# Nanobody contacts on a nuclear transport factor 2 family protein

The site on this target, a nuclear transport factor 2 family protein from Pseudonocardiaceae, mixes charges of both signs with small hydrophobic patches. Its helices present aspartate, glutamate and arginine close to alanine, leucine and proline, and the neighbouring loops offer threonines and exposed backbone. A binder has to cover the nonpolar surface without stranding the polar groups beside it.

Target sequence: MTTTTTPEDVVREVFRRDGAGDLDGAAALFAPSVDFAIPGAPDIPWIPDADSPEGMREFFRRLHDQLSRESFDITHTLTDGDDVVLLGRLHSVVKATGRPIHSRFAMHMTVTDGLITRWHMYEDGWEVARAAGLVTTD

The starting design is a 118-residue nanobody (VHH): QVQLVESGGGLVQAGGSLRLSCVVSGSILNILRMGWYRQAPGKQRELVAAIVSEDFLIYVDSVKGRFTISKDNAKKTVYLQMNSLKPEDTADYFCNLLRNAPGLEYVWGQGTQVTVSS

Predicted starting complex, target first:
């Protein structure tokens, strides 16, 4: 029986641990240096500057503290070598403002030697900024 | 206060086996990941194998099926069983812990040399 862990397996395990509230265990799947990016408006409260497992733990903590995740639907999982791309849709509610976020997303993770070295989330930056209260609606 | 001491390295012919041991001095509470890295001359240090918590094992592709990581909590020891050794496995092997102390902390051993002759 082979015990080989694929890049997709590692990514899936992060989501499993994060979903179970095991933030330390999720962070332990990251490499010492992490290329983290969620492009969009500056100063979104749940998006820290992060480049390490400690930073990723803080990111997951802020997500749990500040957002209520209503759904997170992955519609496609694509892999190429060390790269894993997830496509999907999400619905969250910002706890501080009560405003929803409805967004399609693409996530790009890279798993190098069994640990995550890239975590990129591409989402609707306008929707996020509006929900966070950083832009004026109408 | 936590220290790691590796042993079990040495010279072995290709096809042979070695078992590396890493003894943890100090508390093993709050250890999130235990693993082995290696560094060949002129190369970057790379992960070889890791145990994340108790139940998730990671191996780099080049050692798949040949190396086995395990641990013995009673002895505070992490093992790397290396079988079917190849000359390209020649490197310094380092034990590593990631722990919550508080804040995430990496602890490294001094390393043990493995040399595989052709």

Residues are numbered sequentially along each chain, with no antibody numbering scheme. All structures and outcomes here come from computational prediction, and none from an experiment. Each mutant is built on and compared with the template, meaning the best design up to that point.

## CDR2 at the target's R17 and G114

S53T is predicted to improve binding. The binder's S53, in CDR2, hydrogen bonds to the target's R17. Threonine keeps that bond and also engages R17 through its backbone, while the backbone bond from the binder's V52 to R17 disappears. Next door, the binder's E54 gains a salt bridge with the target's R16, though it also comes near the like charges of E13 and D22. Threonine retains the hydroxyl and adds a branch that restricts the backbone, which may settle the loop against this helix. The mutant becomes the template.

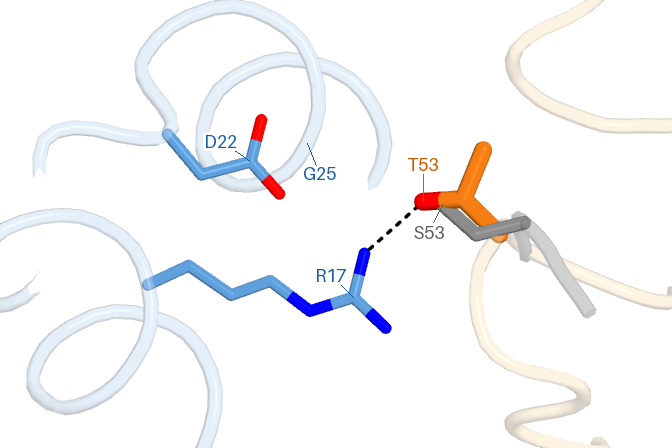
S53T with the target's R17, D22 and G25; in the close-ups the old side chain is gray, the new one orange and the target's residues blue. These views use one predicted model apiece and draw its polar contacts as dashes; the description keeps to bonds found in a majority of the models.

I58K is expected to be a much weaker binder. Isoleucine at this CDR2 position rests against the target's G114, and with lysine the complex has no reliable predicted arrangement. Glycine has no side chain, so a hydrophobic group can lie close to its backbone. A long, charged side chain is probably a poor substitute there, even with the target's D113 nearby. The template keeps I58.

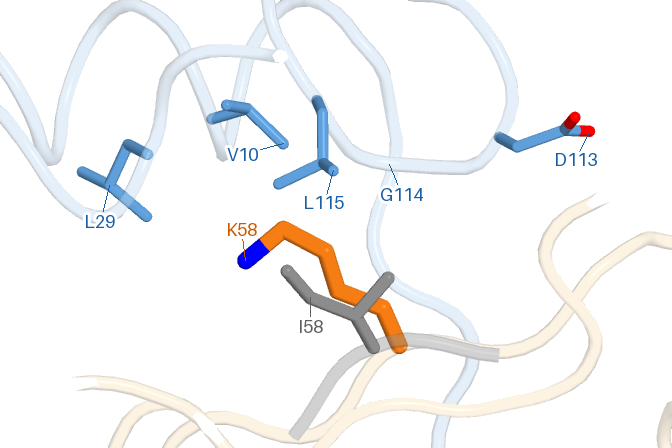
I58K with the target's V10, L29, D113, G114 and L115.

## CDR3 at the target's P32 and D24

Y106D is predicted to impair binding severely. The binder's Y106 lies against the target's P32, a favorable pairing of an aromatic ring with a proline ring. Aspartate is short and charged and offers no comparable surface. The mutant cannot be placed on the target with confidence, so the lost ring contact is only a likely explanation. Tyrosine stays.

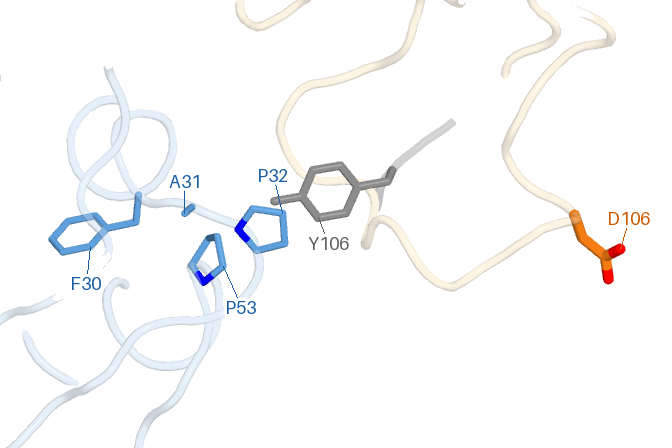
Y106D, with the mutant laid onto the earlier design's pose, beside the target's F30, A31, P32 and P53.

L104Y is a better predicted binder. Leucine at this CDR3 position contacts the target's P53, E54 and R57, and its backbone hydrogen bonds to that E54. Tyrosine gives up the backbone bond but keeps the packing, extends it to A27 and hydrogen bonds to the target's D24, which loses its bond to the binder's N100. A broad ring tipped with a hydroxyl seems suited to bridging nonpolar surface and a carboxylate. The mutation joins S53T in the template.

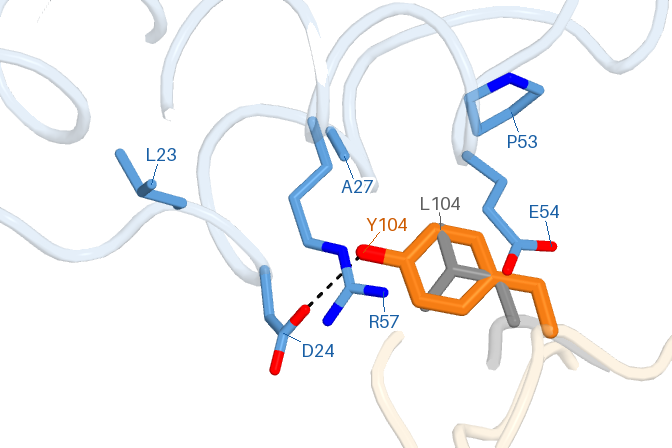
L104Y with the target's L23, D24, A27, P53, E54 and R57.

## Charged patches facing CDR2 and CDR3

With E54Y in the binder's CDR2, a much weaker binder is expected. The glutamate forms a salt bridge with the target's R16 while sitting near the acidic E13 and D22. Tyrosine removes that apparent repulsion and hydrogen bonds to D22, but forfeits the salt bridge. The result suggests that pairing with R16 is worth more than relief from the nearby acids, although the ring's bulk could also matter. The glutamate is retained.

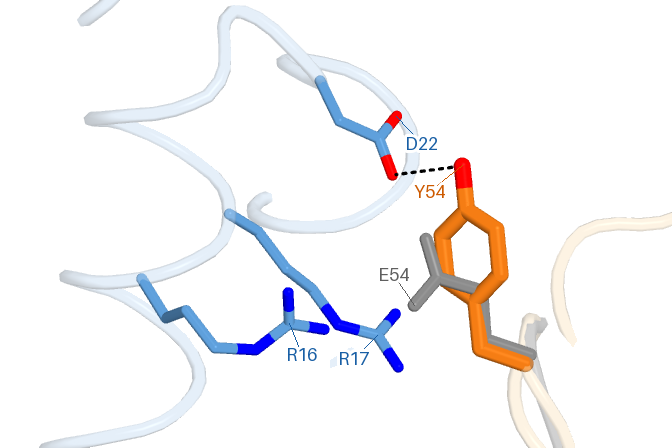
The binder's E54Y with the target's R16, R17 and D22.

Y104R is a far poorer predicted binder. Arginine makes a salt bridge with the target's D24, and the binder's N100 regains its hydrogen bond to that residue. However, of the tyrosine's packing against the target's A27, P53, E54 and R57, only the E54 contact survives, and the new positive charge lies close to R57. The salt bridge apparently cannot make up for the lost surface and the repulsion. Y104 remains.

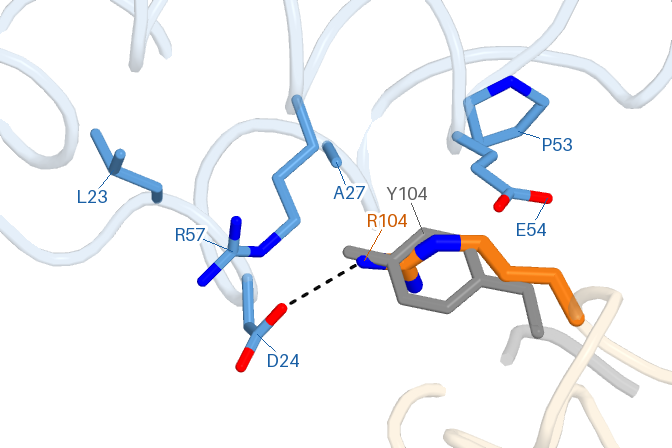
Y104R with the target's L23, D24, A27, P53, E54 and R57.

## CDR1 and CDR2 around the target's A28

L32F is predicted to impair binding. The binder's L32, in CDR1, touches the target's D24, and phenylalanine keeps this contact while also reaching A28. The backbone of the binder's Y104 gains a hydrogen bond to the target's E54 as well. The contacts do not explain the decline, and they show that touching more of the target need not help. The template keeps leucine.

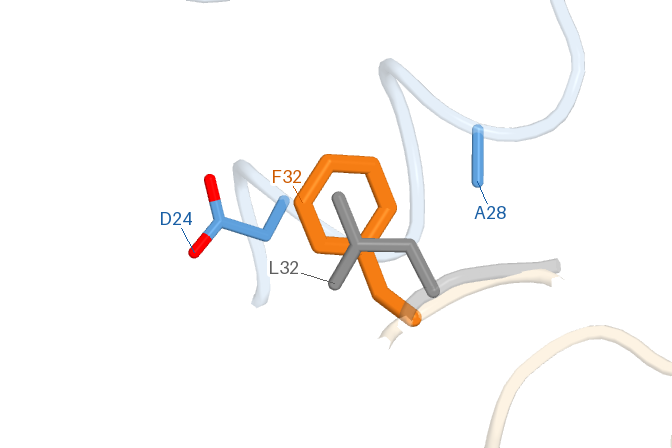
L32F with the target's D24 and A28.

The double mutant V52L/Y59Q is expected to be a stronger binder. Both positions are in CDR2. In the template, V52 packs only against the target's L29, whereas the longer leucine also reaches R17 and A28. Y59 merely grazes the target's T5. Glutamine hydrogen bonds to the backbone of T3, and its own backbone bonds with T5, including a main-chain pairing.

In the framework, the binder's D61 comes to rest on the target's T4, and K64 loses a hydrogen bond to the T5 backbone. Fuller hydrophobic packing and a closer hold on the target's N-terminal segment are both plausible contributions, but neither mutation is tested alone. Both are carried into the template.

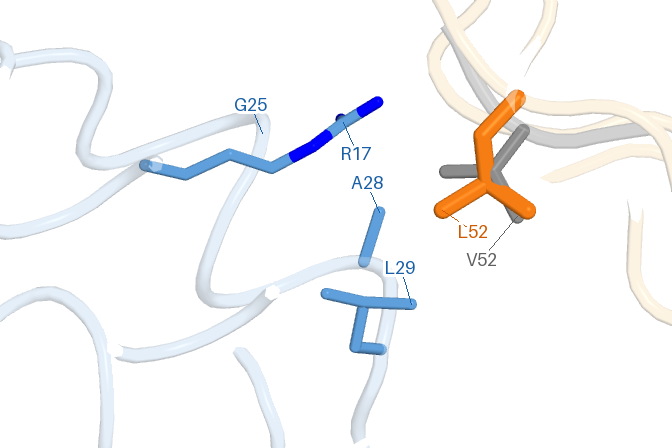
V52L with the target's R17, G25, A28 and L29.

## CDR3 position 104 and CDR1 position 33

Y104D is predicted to impair binding greatly. The tyrosine's hydrogen bond to the target's D24 and its packing across D24, A27, P53, E54 and R57 all vanish, and aspartate makes no lasting contact in their place. The binder's E105 ends up near the like charge of the target's E54, and the binder's Q59 loses its bond to T3. A short acid probably neither spans this patch nor suits its carboxylates. Taken with leucine and arginine, this points to a preference for a large, uncharged side chain, and Y104 stays.

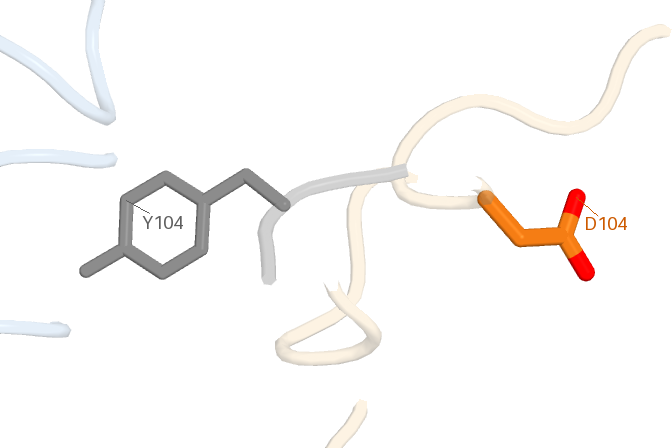
Y104D, with the old binder laid onto the new pose and no target residue close enough to be drawn.

L32F/R33N makes a far poorer predicted binder. In the template, CDR1 meets the target's D24 through L32, while R33 hydrogen bonds to the backbone of A28 and F30 and lies against L115. The mutant yields no dependable pose. Asparagine is probably too short to reproduce the arginine's reach, but L32F was already unfavorable on an earlier template, so the loss cannot be assigned to R33N alone. Neither mutation is kept.

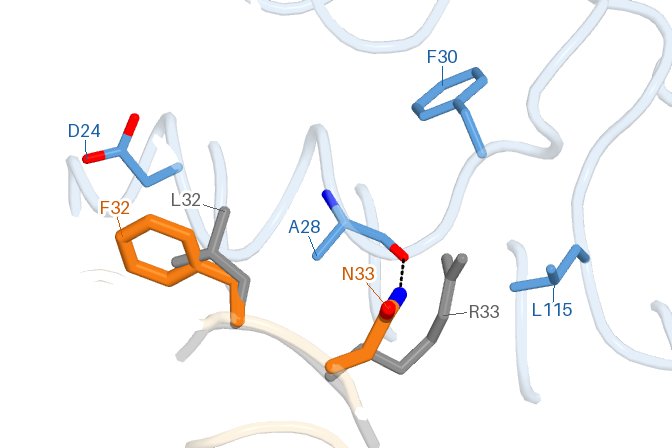
L32F/R33N with the target's D24, A28, F30 and L115.

R33P is also expected to be a much weaker binder. The nanobody takes up a different pose, in which the proline touches the target's Y122 and the arginine's contacts with A28, F30 and L115 are gone. Proline cannot donate hydrogen bonds and may also distort CDR1. This single mutation supports the inference that R33 helps fix the binder's orientation, and the template retains it.

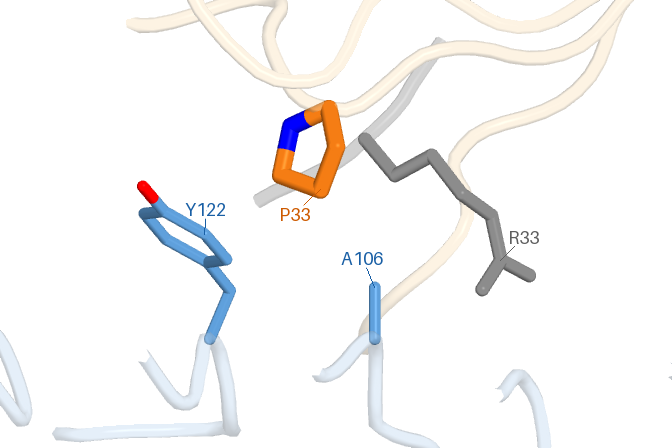
R33P, with the old binder laid onto the new pose, beside the target's A106 and Y122.

## CDR2 against the loop at the target's G114

For I58P, the prediction is a severe impairment of binding. The isoleucine's contact with the target's G114 gives way to a complex that cannot be modelled with confidence. Proline is nonpolar, but it has less reach and removes a backbone NH, so it could disturb both the packing and the local shape of CDR2. It is not adopted.

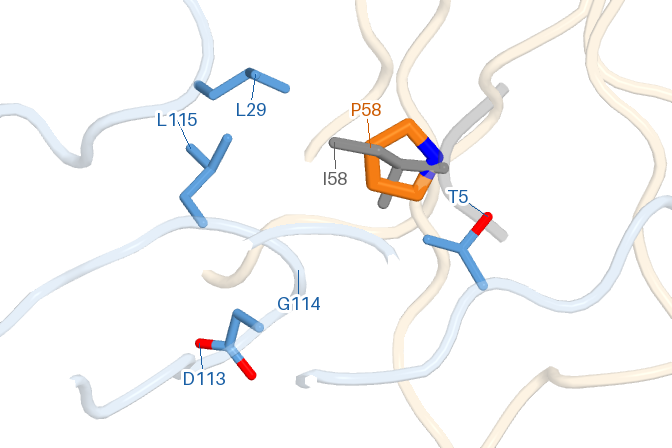
I58P with the target's T5, L29, D113, G114 and L115.

I58F is likewise a much poorer predicted binder. Phenylalanine preserves the hydrophobic character of the residue facing the target's G114, yet again no trustworthy pose emerges. Since lysine, proline and phenylalanine all fare badly, the position seems to depend on the size and branched shape of isoleucine as well as its hydrophobicity. I58 remains.

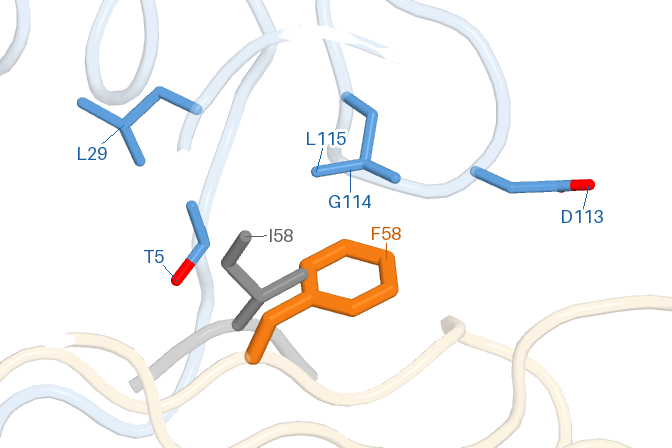
I58F with the target's T5, L29, D113, G114 and L115.

## Polar contacts around the interface

G103S leaves predicted binding essentially unchanged. This CDR3 residue only brushes the target's E54, whether it is glycine or serine. The added hydroxyl finds no partner on the target, consistent with a peripheral position that has room for a small side chain. The template keeps glycine.

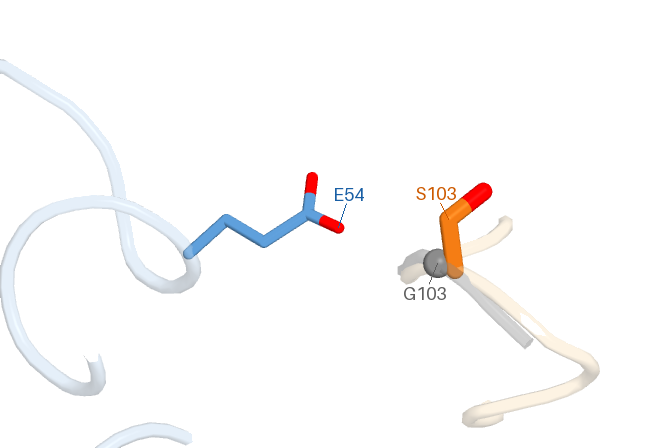
G103S with the target's E54.

T53I is expected to be a weaker binder. Isoleucine preserves the backbone hydrogen bond to the target's R17 but loses the one made by the threonine side chain. Both residues are branched at the beta carbon, so branching alone appears insufficient. Serine and threonine each supply a hydroxyl for R17, and threonine, the most favorable residue tried here, stays.

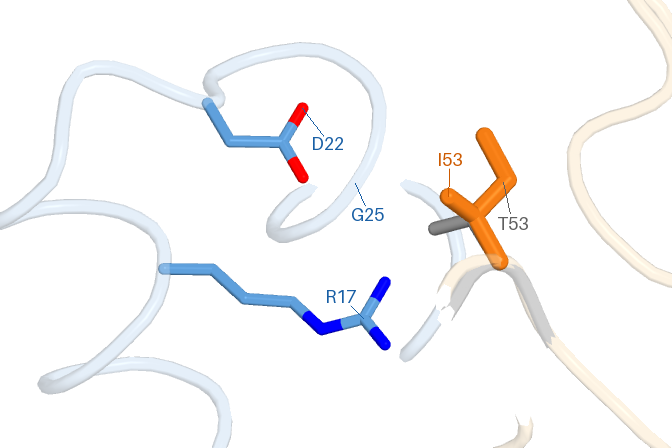
T53I with the target's R17, D22 and G25.

Q59N is about as good a predicted binder as the template. Asparagine reproduces the glutamine's hydrogen bonds to the target's T3 and T5, and the binder's G65 gains a main-chain bond with T2 without a clear benefit. Either amide seems to serve, perhaps because much of this contact runs through the binder's backbone. Q59 is retained.

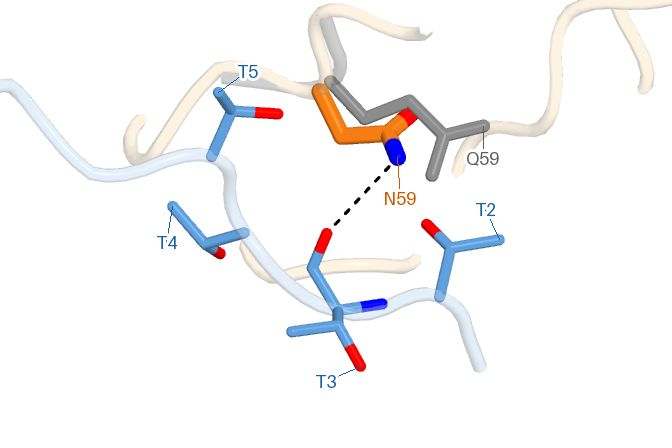
Q59N with the target's T2, T3, T4 and T5.

## The complete interface

The best design overall carries V52L/S53T/Y59Q/L104Y. It is a far better predicted binder than the starting nanobody, and its interface is modelled with confidence.

Final sequence: QVQLVESGGGLVQAGGSLRLSCVVSGSILNILRMGWYRQAPGKQRELVAAILTEDFLIQVDSVKGRFTISKDNAKKTVYLQMNSLKPEDTADYFCNLLRNAPGYEYVWGQGTQVTVSS

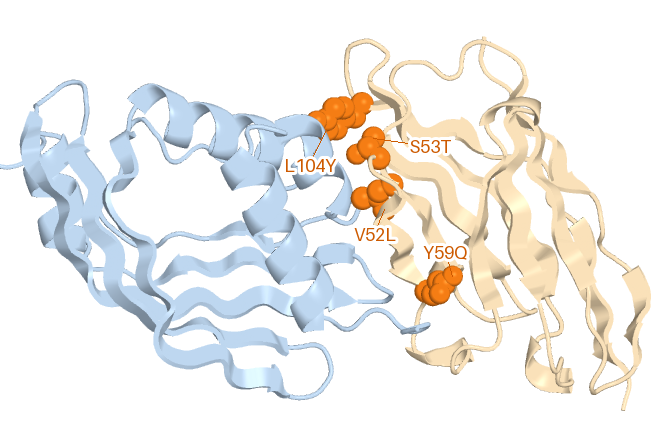
The whole final complex, with the target pale blue, the binder pale orange and the side chains that differ from the start as orange spheres.

## What the target wants from a binder

The predictions favor arginine at binder position 33, reaching the backbone of the target's A28 and F30, and isoleucine at 58, fitted against G114. In CDR3 they favor tyrosine at 104, covering the target's A27, P53, E54 and R57 while bonding to D24, and an aromatic ring at 106 against P32.

In CDR2, the preferred residues are threonine at 53, with a hydroxyl for the target's R17, and glutamate at 54, paired with R16. Leucine at 52 and an amide at 59 are favored as a combination, covering the target's A28 and L29 and holding its N-terminal segment.

The predictions argue against putting a charge in place of the packing residues at binder positions 58, 104 and 106, against proline at 33 or 58, and against phenylalanine at 32 or 58. They also disfavor removing the hydroxyl at 53, or giving up the salt bridge at 54 for a neutral ring.